Target, a GntR C-terminal domain-containing protein from Phyllobacteriaceae: MSMTRIMQAVAASQGSSDLFVLLRRLMDAGPTDTLLVRQIIEPQAAAAAVSNGNGADIEAIRAAHEKALNAATLHDFEHWDAVLHRSIFAATRNELLINLQDVLAAIREKPSWLRIKNKVITRAVQQKYTREHGAIVEAIAARNAQAAHDAMKLHLQSVTLDMFPQ

Starting minibinder: MTIKEVVEEHAAFFRILRKAIRKYGPPAADDALLFAKETLEDIDDDDFIRALVETVLEYLEDNPDDKDLNNDEPFLAYVR

The two are predicted to dock like this:
Amino acid sequence: MSMTRIMQAVAASQGSSDLFVLLRRLMDAGPTDTLLVRQIIEPQAAAAAVSNGNGADIEAIRAAHEKALNAATLHDFEHWDAVLHRSIFAATRNELLINLQDVLAAIREKPSWLRIKNKVITRAVQQKYTREHGAIVEAIAARNAQAAHDAMKLHLQSVTLDMFPQ
Amino acid sequence: MTIKEVVEEHAAFFRILRKAIRKYGPPAADDALLFAKETLEDIDDDDFIRALVETVLEYLEDNPDDKDLNNDEPFLAYVR
């Protein structure tokens, strides 16, 4: 094995190790810190989706919302909710934002998060979130960046109050 | 659980993993297995290994021009 191949193998091993050390630390994030980060980032991502997204991006956002509307179970609703939020970040056309969303989504896939969701997300809460999603989707489809920002902000405030009632 | 069900339950993690495998190769698969055992508590080890192997094989099928991974005999032996 050449010295160049040895150095490449060492670099790949070190890079992978560094990634998973970071990912493990990020995955330790609790629900409060995770929702705070979402409140900081996601309203701005919704506005950026308006500015940067094309028609196909908007149609993907609509399709995910329609699937969530038609979800028969909490499991299916959570699936399409995740697809909806990822589709909004995809519409930003910013790979860093998309990667950050994948990390936030992975944190929310943890069993500890699922246990909280199962207690909080009743059918009535699911219907409320569906209406809140509708406001976000309509703002993005209307190309109204400020309305998209504000609708996402209100949705995340609603989610926070449901998960951590005062 | 089926492979599809495992990947769907952890869809975001497997998206991160595909990118890590593309960039780092076999070390990412090894690190992902350790990570899953420590962090993804709801996964049976055998189910995760099958989902991981299929994720790698699917990547190699979709990216036949990735000569680093497709010529890496230790990596190919790992997924077989």

All structures and binding outcomes here come from computational prediction, not measurement.

## Design 1

Substituting p.His10Ala and p.Tyr24Val in the starting binder, our first parent, is predicted to impair binding severely. In the parent, His10 only grazes target Glu109, but Tyr24 lies against target Ala12, Gly15, Ser16 and Leu19. Valine is probably too short to cover that patch, although the variant has no reliable pose to confirm this.

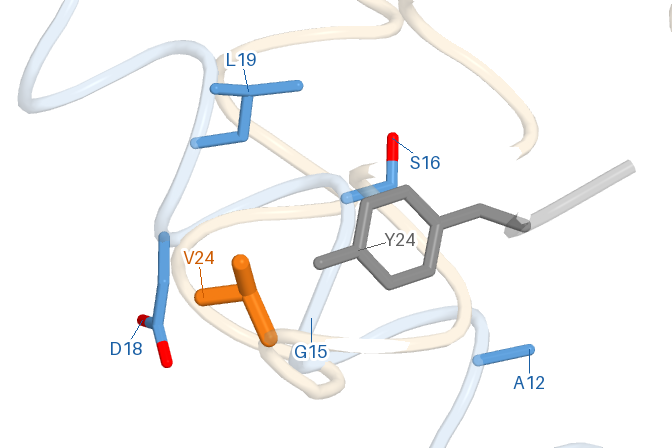
p.Tyr24Val overlaid on the parent's pose near target Ala12, Gly15, Ser16 and Leu19, with the old side chain gray, the new orange and the target blue. In every panel, a dashed line is a polar contact in that particular model; some don't hold up in repeat predictions, and the text doesn't count them.

## Design 2

With p.Asp31Gln and p.Glu38Asn, predicted binding is impaired. Binder Asp31 hydrogen-bonds to target Ser16 and the Ser17 backbone, whereas glutamine merely rests against Ser17 and Phe20. Binder residue 38 loses its salt bridge to target Arg24. Both acids appear useful, but their contributions cannot be separated.

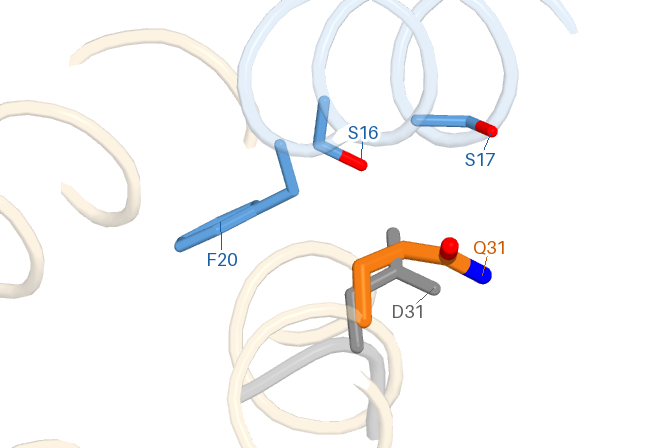
p.Asp31Gln beside target Ser16, Ser17 and Phe20.

## Design 3

Together, p.Glu9Lys, p.Arg15Lys and p.Lys19Asp are predicted to impair binding sharply. No dependable pose emerges. The parent's Glu9 hydrogen-bonds to target His75, while its Arg15 and Lys19 both form salt bridges with target Asp102. Aspartate at 19 would face a like charge, one plausible cause.

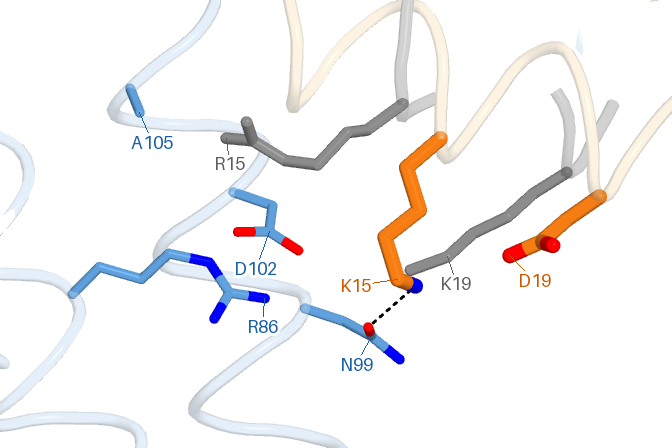
p.Arg15Lys and p.Lys19Asp near target Arg86, Asn99 and Asp102.

## Design 4

The pair p.Leu34Met and p.Glu38Gln greatly impairs predicted binding and leaves the pose uncertain. Both positions lie in the binder's third helix, by target Arg24. Leu34 hardly reaches it, but Glu38 pairs with its charge, which neutral glutamine cannot do. This hardly explains a loss so much larger than in design 2.

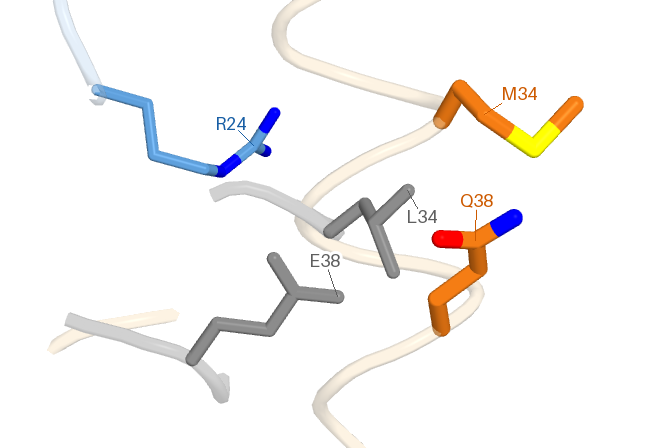
p.Leu34Met and p.Glu38Gln overlaid on the parent's pose beside target Arg24.

## Design 5

Combining p.His10Lys with p.Ala32Phe is predicted to impair binding heavily. The parent's His10 makes little contact, while its small Ala32 sits against target Phe20. A second ring may not fit there, though without a trustworthy pose crowding remains an inference.

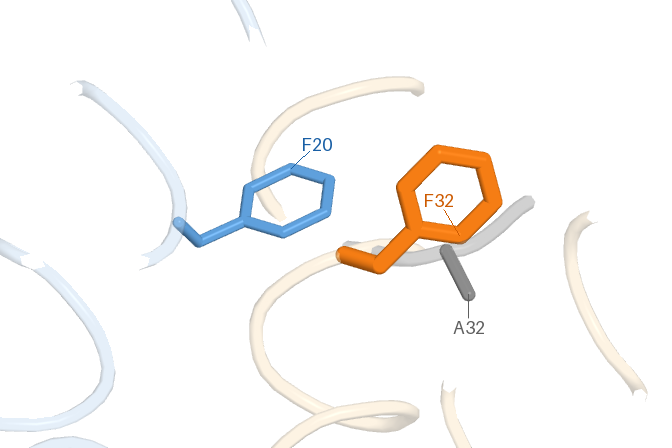
p.Ala32Phe next to target Phe20.

## Design 6

For p.Lys19Arg, p.Ala32Glu and p.Phe35Leu, the prediction is strongly impaired binding, with no settled pose. The parent's Lys19 engages target Asn99 and Asp102, and its Phe35 spans target Phe20, Leu23, Arg24 and Met27. Leucine offers less surface, and glutamate at 32 would put a charge against target Phe20; either could be costly.

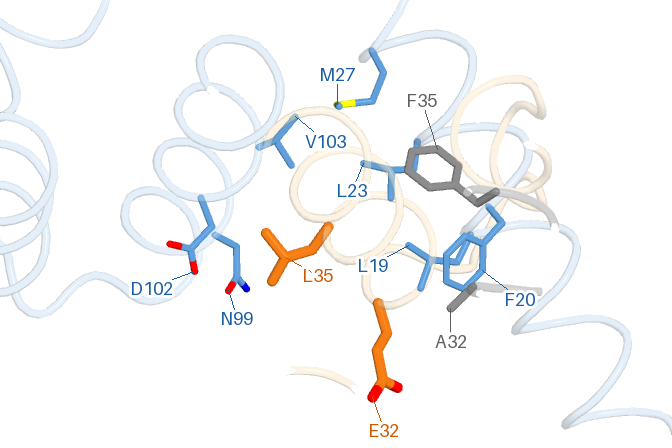
p.Phe35Leu and p.Ala32Glu overlaid on the parent's pose near target Phe20, Leu23 and Met27.

## Design 7

The substitutions p.Tyr24Phe, p.Pro27Gly and p.Asn70Asp are predicted to improve binding greatly. Binder Phe24 still covers target Gly15, Ser16 and Leu19, and residue 27 makes no lasting contact before or after. Loop residue 70, previously unengaged, gains a salt bridge and backbone hydrogen bond with target Arg86, despite nearing the acidic Glu95 and Asp102.

Binder Leu17 and Leu34 also settle against target Phe20 and Arg24, respectively. The new charge pair is an attractive explanation, but no substitution is tested alone. All three carry forward in the new parent.

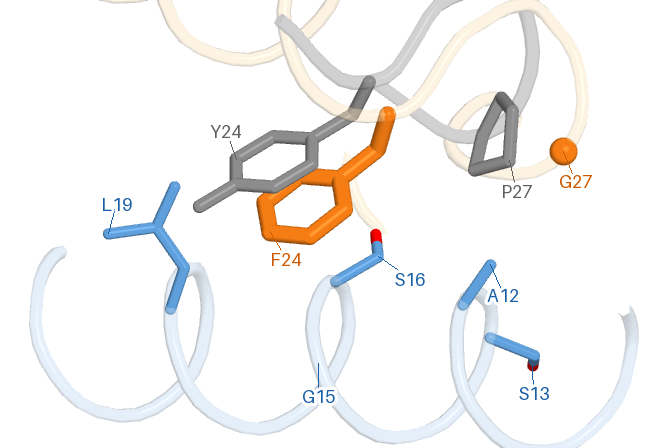
p.Tyr24Phe and p.Pro27Gly near target Ala12, Gly15, Ser16 and Leu19.

## Design 8

Introducing p.Ala12Asn, p.Arg15Val and p.Glu38Thr is predicted to impair binding substantially. Binder Asn12 adds hydrogen bonds to target Arg86 and Glu109. However, binder residues 15, 38 and 70 lose their salt bridges to target Asp102, Arg24 and Arg86, respectively, which probably outweighs that gain.

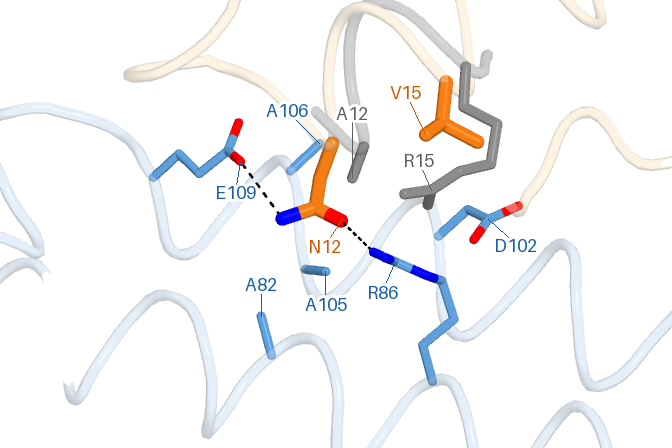
p.Ala12Asn and p.Arg15Val among target Arg86, Asp102, Ala105, Ala106 and Glu109.

## Design 9

Predicted binding is badly impaired by p.His10Asp, p.Phe35Glu and p.Asp42Pro, and the pose is unresolved. Each has a possible cost. Aspartate approaches the target's acidic Glu109, glutamate replaces a ring on a largely hydrophobic patch, and proline cannot keep binder Asp42's salt bridge to target Arg115.

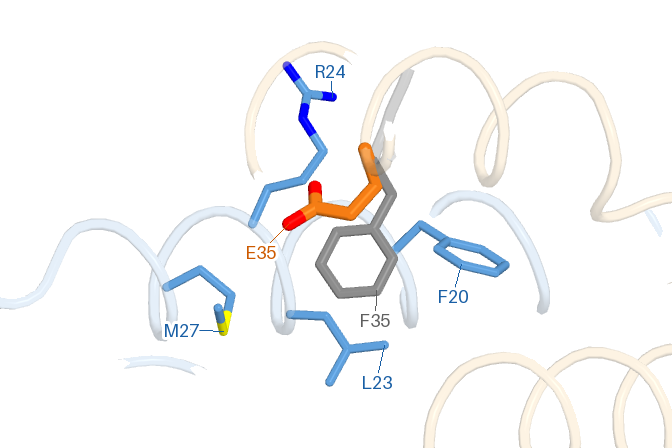
p.Phe35Glu overlaid on the parent's pose against target Phe20, Leu23, Arg24 and Met27.

## Design 10

Pairing p.Ala11Asp with p.Asp31Pro is predicted to impair binding markedly. Binder Asp11 gains a salt bridge to target Arg86, but trades a backbone hydrogen bond with target Glu109 for likely repulsion. Binder Pro31 touches target Ser16 and Ser17 without hydrogen-bonding to them. As in design 2, packing seems a poor replacement for these bonds.

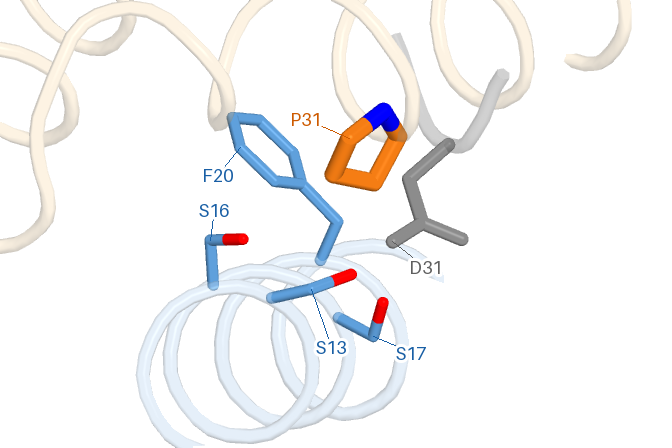
p.Asp31Pro beside target Ser16, Ser17 and Phe20.

## Design 11

A large predicted impairment of binding follows p.Arg15Gln and p.Phe35Ala. Binder Gln15 hydrogen-bonds to target Arg86 but lacks arginine's salt bridge to Asp102. Binder Ala35 still touches target Phe20 and Arg24 but falls short of Leu23 and Met27, presumably leaving hydrophobic surface uncovered.

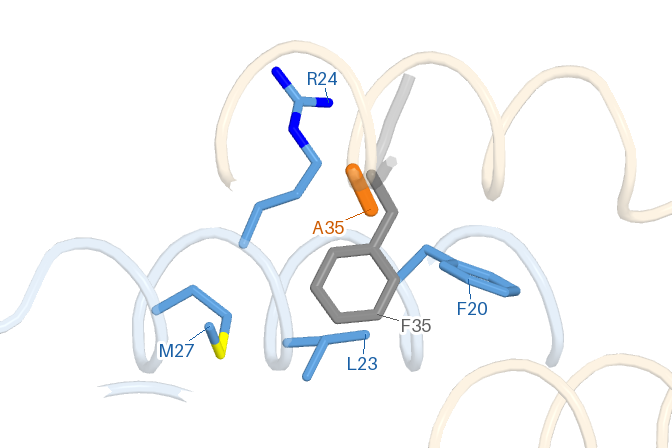
p.Phe35Ala facing target Phe20, Leu23, Arg24 and Met27.

## Design 12

Here p.Ala12His, p.Arg15Tyr and p.Ala28Ser are predicted to impair binding severely. The parent's Ala12 nestles against target Ala105 and Ala106, where histidine may be too bulky, and tyrosine cannot supply a positive charge for target Asp102. Binder Ala28 is only marginally involved. The variant's pose is too uncertain to test these ideas.

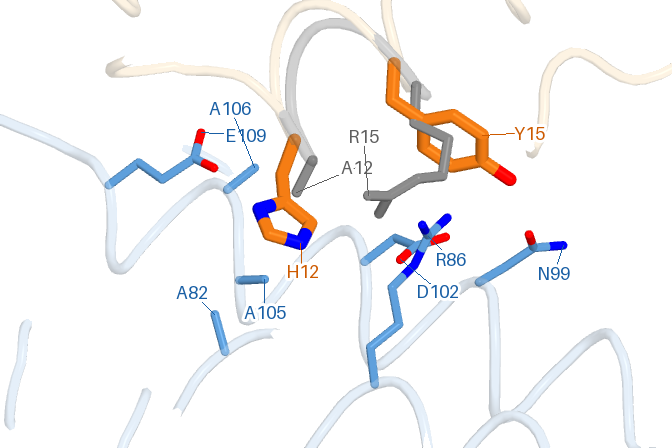
p.Ala12His and p.Arg15Tyr near target Arg86, Asp102, Ala105 and Ala106.

## Design 13

Making p.Ala11Pro and p.Gly27Ala is predicted to improve binding. Binder Pro11 packs against target Glu109 in place of a backbone hydrogen bond, and binder His10 joins it. Binder Ala27 and Phe24 both gain contact with target Ala12.

Proline often suits the start of a helix, as here, and alanine favors helices more than glycine does, so a steadier fold may also help. This design becomes the parent.

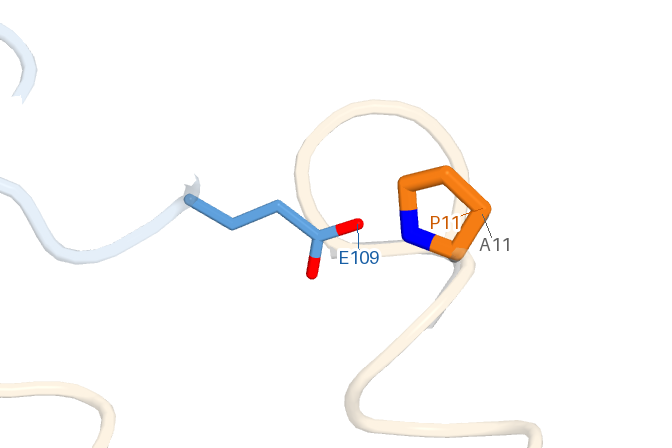
p.Ala11Pro beside target Glu109.

## Design 14

The set p.Phe13Leu, p.Ala20Gln and p.Asp42Glu impairs predicted binding. Binder residue 13 keeps its backbone hydrogen bond to target Glu109, but the longer Glu42 loses the salt bridge to target Arg115. Binder Gln20 adds contact with target Leu19, while nearby Ile16 and Leu17 lose target Leu23 and Phe20, respectively. The larger side chain may be wedging the helices apart.

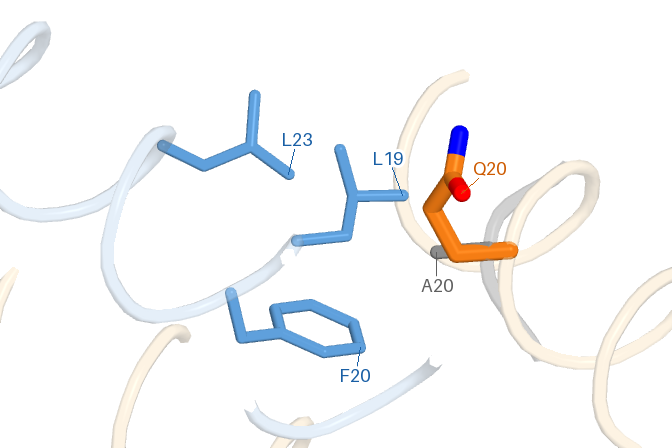
p.Ala20Gln near target Leu19, Phe20 and Leu23.

## Design 15

With p.Phe13Lys, p.Arg15Gln and p.Glu41Asp, binding is predicted to be greatly impaired, and no reliable pose forms. The parent's Glu41 touches target Pro111, pairs with Lys110 and hydrogen-bonds to the Ser112 backbone. Aspartate may be too short for this, although removing binder Arg15's charge again is another candidate.

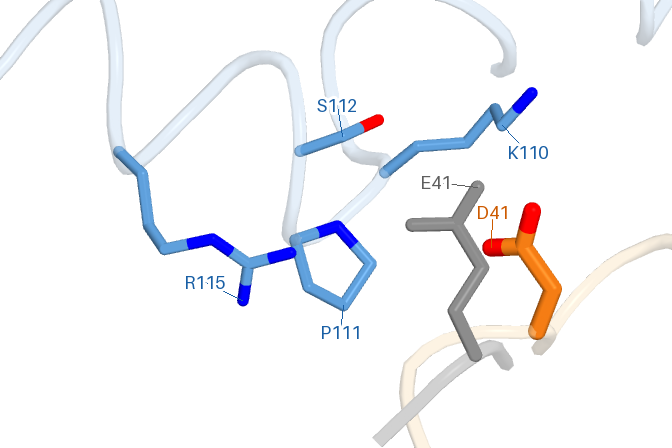
p.Glu41Asp overlaid on the parent's pose near target Lys110, Pro111, Ser112 and Arg115.

## Design 16

Applying p.Arg15Gln and p.Asp70Phe is predicted to impair binding sharply. Binder Gln15 only brushes target Arg86 and Asp102, and binder Phe70 finds no stable partner. The salt bridges from both positions vanish, as does that from binder Glu41 to target Lys110, which likely accounts for the loss.

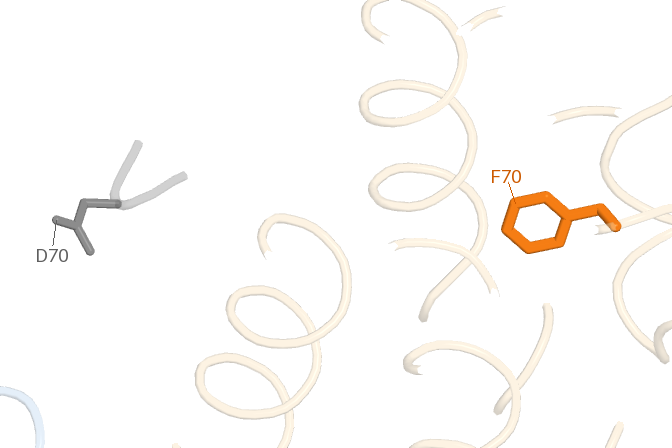
p.Asp70Phe with the parent binder overlaid on the new pose, and no target residue close enough to show.

## What the predictions favor

Design 13 is best overall, with a confidently modelled interface and much better predicted binding than the start. It carries p.Ala11Pro, p.Tyr24Phe, p.Pro27Ala and p.Asn70Asp.

Final binder: MTIKEVVEEHPAFFRILRKAIRKFGPAAADDALLFAKETLEDIDDDDFIRALVETVLEYLEDNPDDKDLDNDEPFLAYVR

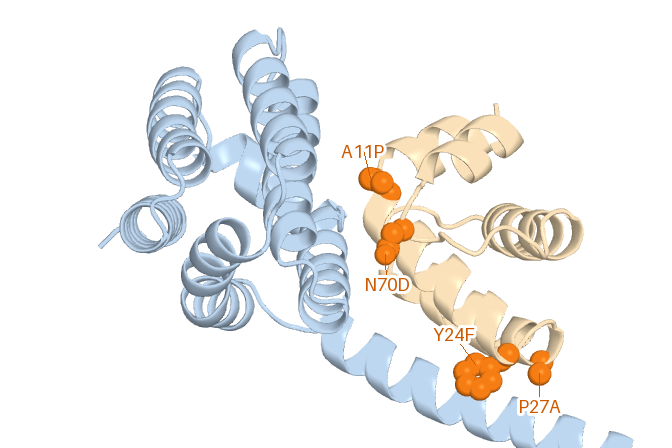
The final complex, target pale blue and binder pale orange, with side chains that differ from the start as orange spheres.

The predictions favor hydrophobic cover for the target's surface from Ala12 to Met27, supplied by aromatic rings at binder positions 24 and 35, with Ile16 and Leu17 alongside. Small alanines suit binder positions 12, 20, 27 and 32, and Pro11 fits against target Glu109.

Around this core, they favor matched polar partners. Binder Arg15 and Lys19 meet target Asp102, and binder Asp31 hydrogen-bonds to target Ser16 and Ser17. Binder Glu38, Glu41, Asp42 and Asp70 pair with target Arg24, Lys110, Arg115 and Arg86, respectively.

Because substitutions always come in groups, these preferences are inferences. The predictions argue against replacing Arg15, shrinking the two rings, crowding the alanine sites, neutralizing or resizing the paired acids, and placing negative charge beside target Glu109.